The target is glutathione S-transferase 1-like from Drosophilinae, the fruit fly subfamily, and the binder is a 92-residue minibinder.

Target sequence: MGKITLYGIDGSPPVRSVLLTLKALNLPFEYKVVNLLAGEHMTPEFLKMNPLHTVPTLDDNGFYIGDSHAINAYLVSKYGKTDILYPQELQYRAIVDQRLFYNASVALPSLRAILKQVLFLNELNIPKEKIDALAEVYTTLELYLKDQTYVAGNMQTIADFHFISVITTATVFLEVDRSTYPKLAAWLERAKSLPYYEEANGKGVAGIIGLIKSKDPKIV

Starting binder: MKTIFILENDEGEKFKVIFTEKNVGDDYIYYIEVFIKEDDEWDFLIDQAAKIKDILDGDDDNDVTEEDLKKVAEQFLDMVFKKKLDFRYLKE

Backbone model:
């Protein structure tokens, strides 16, 4: 097996989705921390790997790829001993892809807009409409989970890892209230029962939530 | 609590399926690990965390039985091989 290197920082939700996938595949990898606040993603060396200067960035023995959704699809397709995390069957694949694109185009950007405002721009008055956007994501996930165990079906897929990282971070701004979101709350408890949850997601969430709380942002 | 099954298919391949009870509130949540035996070692295939009754479309009013866990183990192995297989259970 070639050398896998993941460039990132575990405060970043998309980085944690790749960490969850690597752990679920039981893949050995080297983890290289990229300090985004220090601008380490903007060096010439990093830009050669990923001109978008984003984390996560994967180096699989000289093959470079960015975007956590693409990375996770690649990892399961190349290294998975089964296709369960990213199914090949046409209709199952289509549902997983739809969930990945909803994460990439709606859920993650909704959270990222708040994170950028608070952590990078030091704009601490969060407009209620940005919280409403998170609530819409919670409501959509609640609907997806109405009659199934996971976001794309009754089996865990990489789509779940992408939403685990986003939703657990989003809780600092909007609680997953069990009376309002009973299925989503139960889904989070299932995620936390994974033996690698804390290492791959929980400690990074705790770190970024601590940083956010130190800024003391307000919803206006 | 762990429940462990060792299964063998018609071709002599051996599998280990481990159910670890994680119960969350009133829910019977299990962490499920599947291994195949390769060269005298257990090689990891997949894991899941799930409510067993959701997988089996069972009645939540009934406790999870050993038979329920066996059905789930066989379903996961059928999914791995993408076909219905016959398994026998081994001791130890």
């Amino acid at each position: 097996m070639g050398k896998i290197t993941l460039y990132g920082i575990d405060g970043s939700p998309p980085v944690r989705s790749v960490l969850l996938t690597l752990k679920a595949l039981n893949l050995p990898f080297e983890y290289k921390v990229v300090n985004l606040l220090a601008g380490e993603h903007m060096t010439p060396e990093f830009l050669k790997m990923n001109p978008l200067h984003t984390v996560p960035t994967l180096d699989d023995n000289g093959f470079y790829i960015g975007d956590s959704h693409a990375i996770n699809a690649y990892l399961v397709s190349k290294y998975g001993k089964t296709d369960i995390l990213y199914p090949q069957e046409l209709q199952y694949r289509a549902i997983v892809d739809q969930r990945l694109f909803y994460n990439a185009s709606v859920a993650l950007p909704s959270l990222r807009a708040i994170l950028k405002q608070v952590l990078f721009l030091n704009e601490l008055n969060i407009p209620k409409e940005k919280i409403d956007a998170l609530a819409e994501v919670y409501t959509t996930l609640e609907l997806y989970l109405k009659d199934q165990t996971y976001v794309a079906g009754n089996m865990q897929t990489i789509a779940d890892f992408h939403f685990i990282s986003v939703i657990t971070t989003a809780t600092v701004f909007l609680e997953v209230d069990r009376s309002t979101y009973p299925k989503l709350a139960a889904w989070l408890e299932r995620a936390k029962s994974l033996p690698y949850y804390e290492e791959a997601n929980g400690k990074g969430v705790a770190g970024i939530i601590g940083l956010i709380k130190s800024k003391d942002p307000k919803i206006v | 609590m762990k429940t462990i099954f060792i299964l063998e298919n018609d071709e002599g391949e051996k599998f280990k399926v481990i159910f670890t009870e994680k119960n969350v509130g009133d829910d019977y949540i299990y962490y499920i690990e599947v291994f195949i035996k390769e060269d005298d070692e257990w090689d990891f295939l997949i894991d899941q965390a799930a409510k067993i009754k959701d997988i089996l479309d069972g009645d939540d009013d009934n406790d999870v039985t050993e038979e329920d866990l066996k059905k789930v183990a066989e379903q996961f192995l059928d999914m791995v091989f993408k076909k219905k297989l016959d398994f026998r259970y081994l001791k130890e």

The site spans the target's helical stretches K23–L25 and A186–Y196, along with loops around K81–L85 and T149–Q156. Every structure and outcome here is a model's prediction, not an experimental result. Each round mutates the template, the best binder so far, which is replaced only by a variant predicted to bind better.

## Round 1: K51Y/D54H

Binder K51 sits in a loop and D54 in helix 1; their contacts are unknown because the starting design cannot be placed reliably. Against that design, predicted binding is about equivalent. H54 hydrogen-bonds to target T149, while Y51 finds no lasting partner. The template stays.

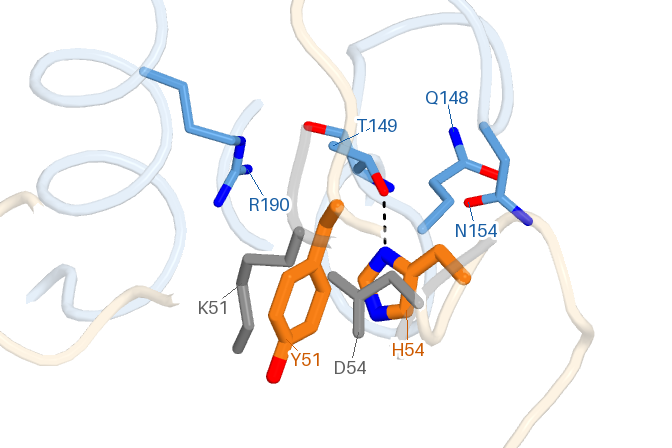
K51Y/D54H near target T149, N154 and R190, with old side chains gray, new ones orange and target residues blue. These views use one predicted model apiece and draw its polar contacts as dashes; the text counts only contacts that most of the models share.

## Round 2: A49P

Binder A49, in strand 4, likewise has no assignable contacts. A49P is likely a large improvement, and it becomes the template. P49 rests against target Q156 and L194, and its backbone hydrogen-bonds to Y150. The ring may both fill space and stiffen the strand in a shape that suits the site.

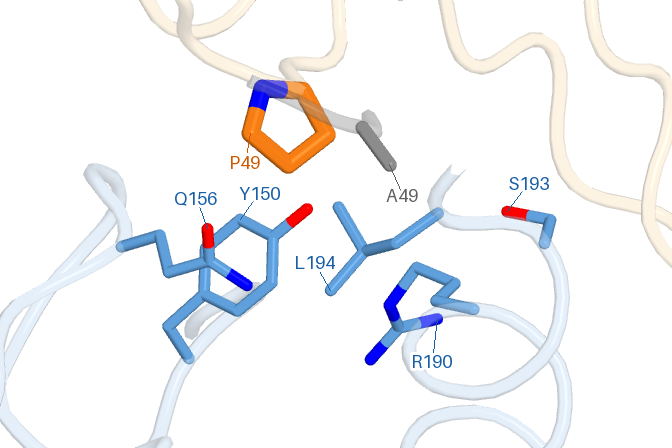
A49P with target Y150, Q156 and L194.

## Round 3: V24L/Y31F

Binder loop residue V24 touches target E189 and R190, and Y31 in strand 3 touches P195. In a word, the prediction is better, and both mutations carry forward. L24 additionally reaches target S193, while F31 spreads across L194, P195 and Y196. Longer reach and a less polar ring could each help, but their effects cannot be separated.

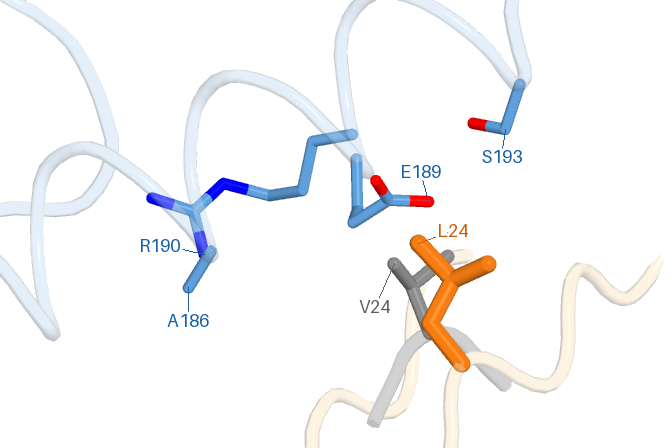
V24L with target E189, R190 and S193.

## Round 4: D27E

Binder D27, in a loop, lies against target R190 and forms a salt bridge with it. Predicted binding improves, so E27 joins the template. It makes the same contacts, and binder D26 gains a salt bridge to target R178, although P49 loses its backbone hydrogen bond. The extra methylene may let the loop reach both arginines.

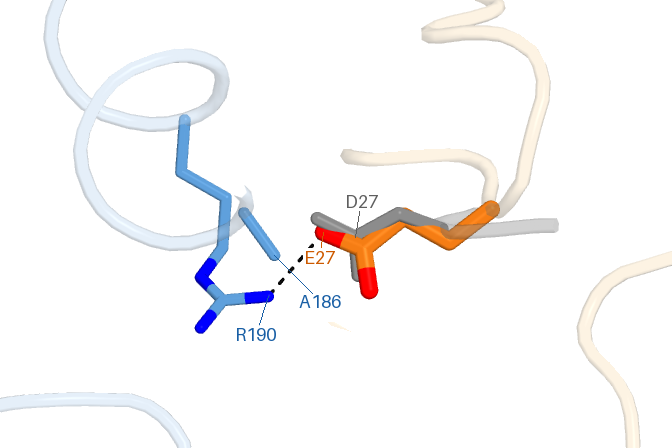
D27E with target A186 and R190.

## Round 5: I46H

Binder I46, in strand 4, leans on target T82 and I84. Compared with the template, I46H is predicted to weaken binding. Histidine keeps both neighbors and adds a hydrogen bond to T82. That bond may not repay the cost of putting a polar ring beside the hydrophobic I84.

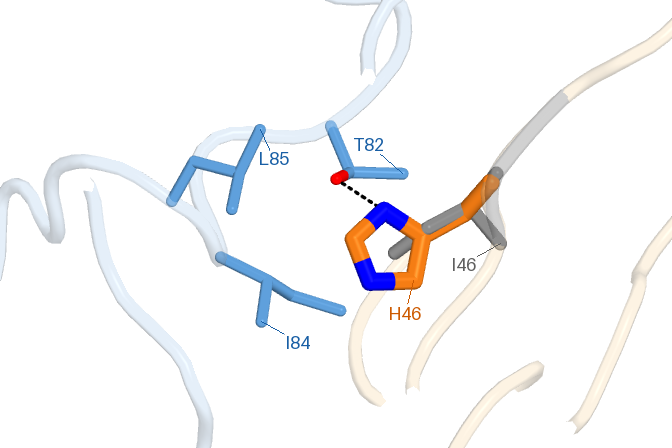
I46H with target T82, I84 and L85.

## Round 6: E27M/L45E

Binder E27 pairs with target R190, and L45 in strand 4 lies against K81 and T82. Set beside the template, this variant is predicted to bind far worse. M27 still touches R190 but cannot form a salt bridge, E45 only grazes K81, and the bridge from binder D26 to target R178 disappears. Either mutation could be responsible.

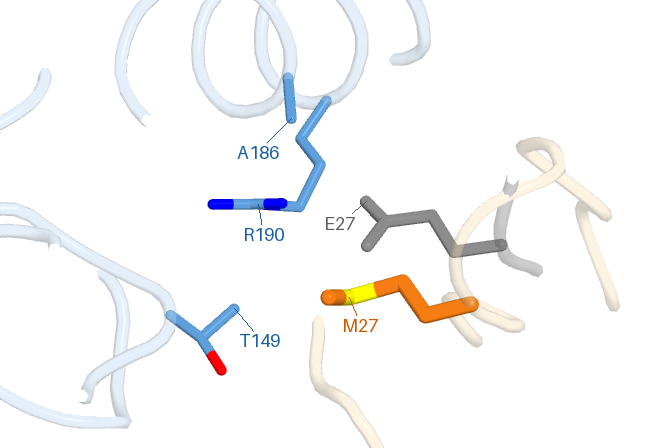
E27M with target A186 and R190.

## Round 7: K22H/L24Y

Binder K22, in strand 2, touches target S193, and L24 touches E189 and R190. The pair is likely a major setback. H22 keeps S193, but Y24 loses R190, and binder D26 loses its bridge to target R178. The bulky tyrosine may displace the acidic loop, though H22 could contribute.

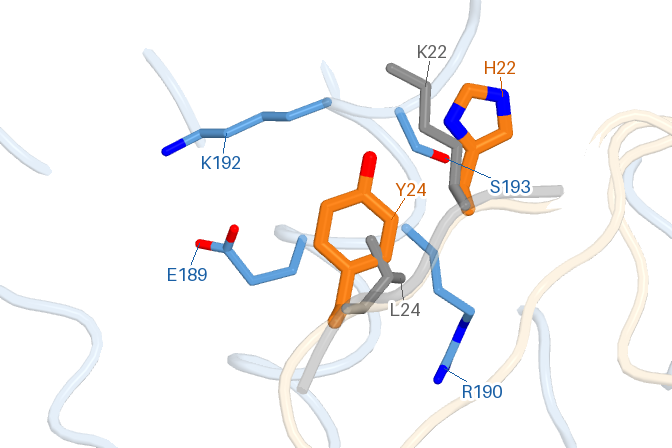
K22H/L24Y with target E189, R190 and S193.

## Round 8: Q48N

Binder Q48, in strand 4, nestles against target I84, M155 and Q156 and hydrogen-bonds to the Q156 backbone. The predicted verdict is much worse. N48 preserves the hydrogen bond but loses the packing against all those residues. Asparagine is probably too short to fill this space.

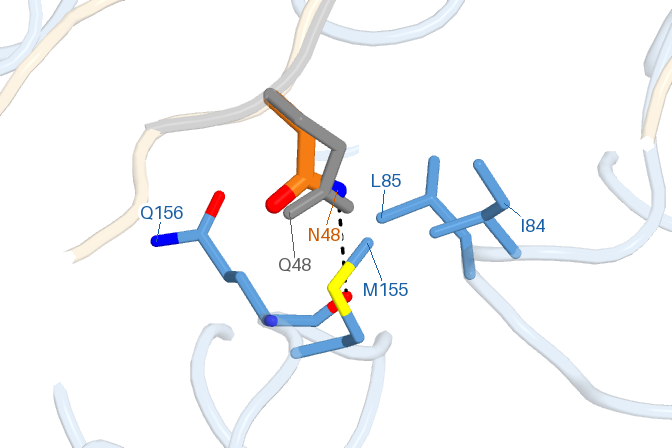
Q48N with target I84, M155 and Q156.

## Round 9: E27K/F76N

Binder E27 bridges to target R190, while F76 in helix 2 just brushes I84 and M155. Predicted binding worsens sharply, and the binder can no longer be placed reliably. K27 would bring a positive charge up to R190, and N76 could destabilize the binder's fold. Both explanations are inferences, with neither mutation tested alone.

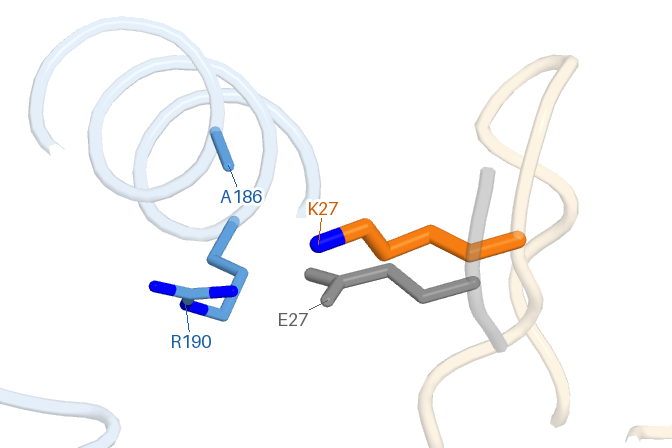
E27K laid onto the earlier design's pose, with target A186 and R190.

## Round 10: F31Q/Q48Y

Binder F31 covers target L194, P195 and Y196, and Q48 contacts I84, M155 and Q156. Relative to the template, the pair brings little change in predicted binding and is not kept. Q31 retains only P195, whereas Y48 reproduces the glutamine's contacts, including the hydrogen bond. Tyrosine seems to have the reach asparagine lacks, though a gain at one position could mask a loss at the other.

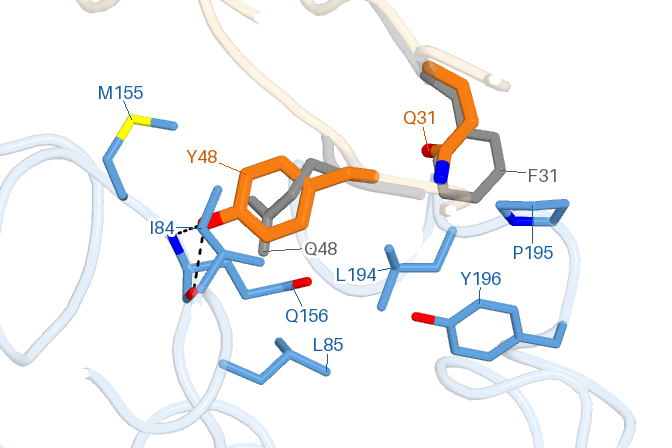
F31Q/Q48Y with target I84, M155, Q156 and L194–Y196.

## Round 11: L45E

Binder L45, against target K81 and T82, is now mutated alone. Its predicted binding is judged far worse than the template's. E45 forms a salt bridge with K81 but leaves T82, and binder F44 loses target L25. An exposed charge pair seems a poor substitute for leucine's nonpolar bulk. This mutation could therefore account for round 6 without any harm from E27M.

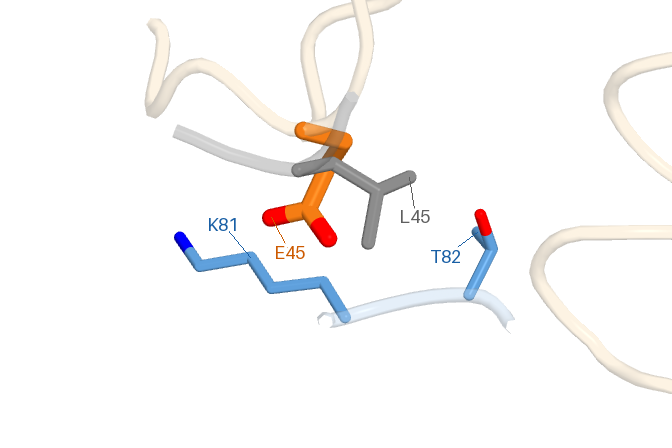
L45E with target K81 and T82.

## Round 12: I29M/F31W

In binder strand 3, I29 touches target R190 and F31 touches L194, P195 and Y196. This pair is likely a substantial step back. Both replacements keep the same partners, so their own contacts do not explain the result. Binder K22, L24 and F44 lose contacts, perhaps because the new shapes shift the sheet.

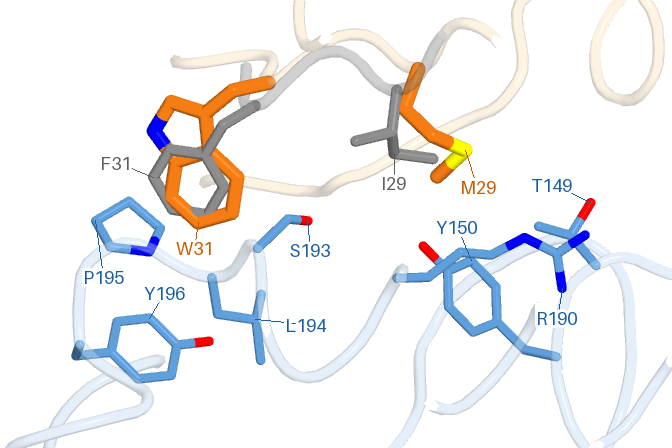
I29M/F31W with target R190, L194, P195 and Y196.

## Round 13: M79A

Binder M79, in helix 2, rests on target M155. In short, the prediction is far worse. A79 makes no persistent contact with the target. Removing the long nonpolar side chain probably leaves a gap at the interface and may loosen the binder's own packing.

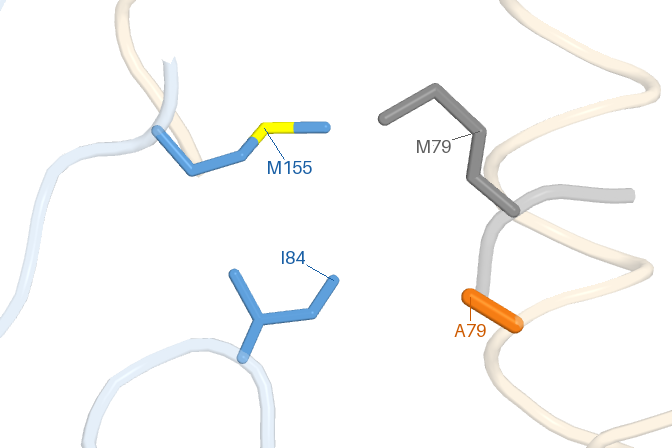
M79A with target I84 and M155.

## Round 14: P49M/K51D

Binder P49 fits against target Y150, Q156 and L194, while K51 touches T149 and lies near the like-charged R190. Predicted binding falls steeply. M49 contacts S193 and L194 and makes a backbone hydrogen bond to Y150, but leaves Q156; D51 hardly reaches T149. Losing proline's shape and rigidity would fit round 2, but D51 may share the blame despite removing the repulsion.

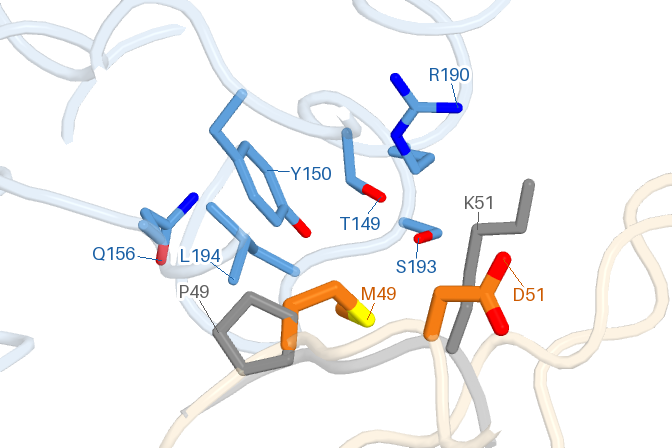
P49M/K51D with target T149, Y150, Q156, R190 and L194.

## Round 15: D54F

Binder D54 hydrogen-bonds to target T149 and touches N154. Against the template, D54F is expected to give greatly diminished binding. F54 stays beside N154, but its side chain cannot make the hydrogen bond. This polar spot probably needs a partner for T149, which histidine also supplies in round 1.

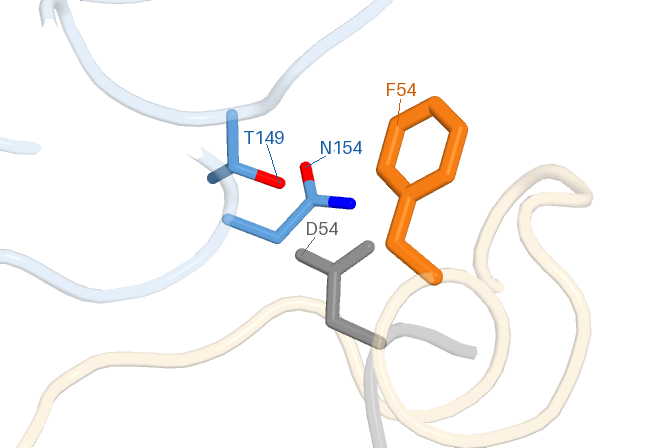
D54F with target T149 and N154.

## Round 16: L45P

This round returns to binder L45, beside target K81 and T82. The variant's predicted binding comes out far below the template's. P45 has no stable target contact, and its neighbors F44 and I46 lose target L25 and I84, respectively. Like glutamate, proline gives up leucine's packing, and here it may also distort the strand.

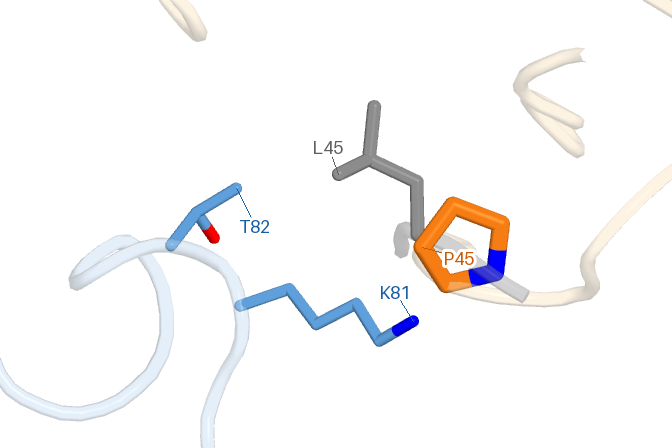
L45P with target K81 and T82.

## Round 17: D47Q/R88K

Binder D47, in strand 4, touches target A24, while R88 in strand 5 has no regular target partner. The pair is likely an improvement and becomes the template. Q47 still touches A24 and now hydrogen-bonds to the backbone of target K23 and A24, plausibly because its amide can donate to carbonyls where aspartate cannot. K88 remains out of contact, so Q47 is the likelier cause, though it is not tested alone.

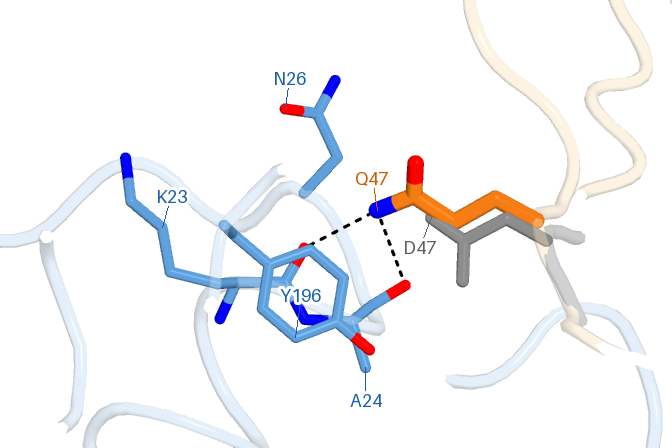
D47Q with target K23, A24 and N26.

## What the predictions favor

The best design is the round 17 variant, carrying V24L/D27E/Y31F/D47Q/A49P/R88K. It has a confidently modelled interface and is predicted to bind far better than the start.

Final binder: MKTIFILENDEGEKFKVIFTEKNLGDEYIYFIEVFIKEDDEWDFLIQQPAKIKDILDGDDDNDVTEEDLKKVAEQFLDMVFKKKLDFKYLKE

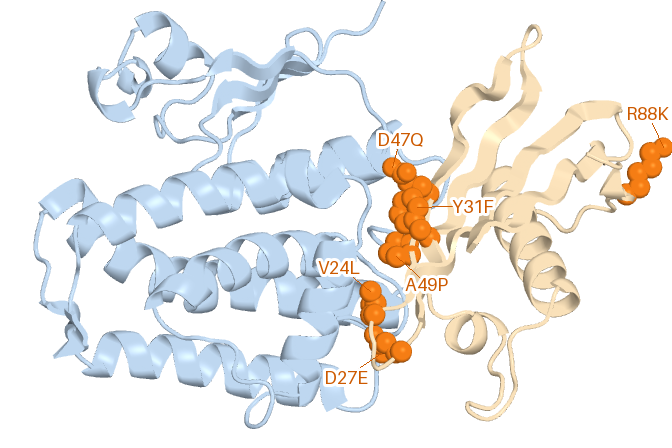
The final complex, with the target pale blue, the binder pale orange and side chains that differ from the start as orange spheres.

Binder strand 4 carries much of the interface. The predictions favor proline at 49 against target Q156 and L194, a side chain at 48 long enough to reach I84 and M155, and probably a hydrogen-bond donor at 47 for the K23–A24 backbone. They favor nonpolar side chains at binder 45 and 46, near target T82, although L45 is not a steady contact in the final model.

Around the strand, they favor acidic binder residues at 26 and 27 facing target R178 and R190, methionine at 79 near I84 and M155, and a hydrogen-bonding group at 54 for T149. Leucine at binder 24 and phenylalanine at 31 suit the target's R190–Y196 stretch, though the evidence comes only from paired mutations.

The predictions argue against shortening binder 48 or 79, putting glutamate or proline at 45, or placing phenylalanine at 54. Paired mutations also cast doubt on a positive charge at 27 and larger rings at 24 and 31. At 45 and 46, gaining a salt bridge or hydrogen bond does not make up for giving up a nonpolar side chain.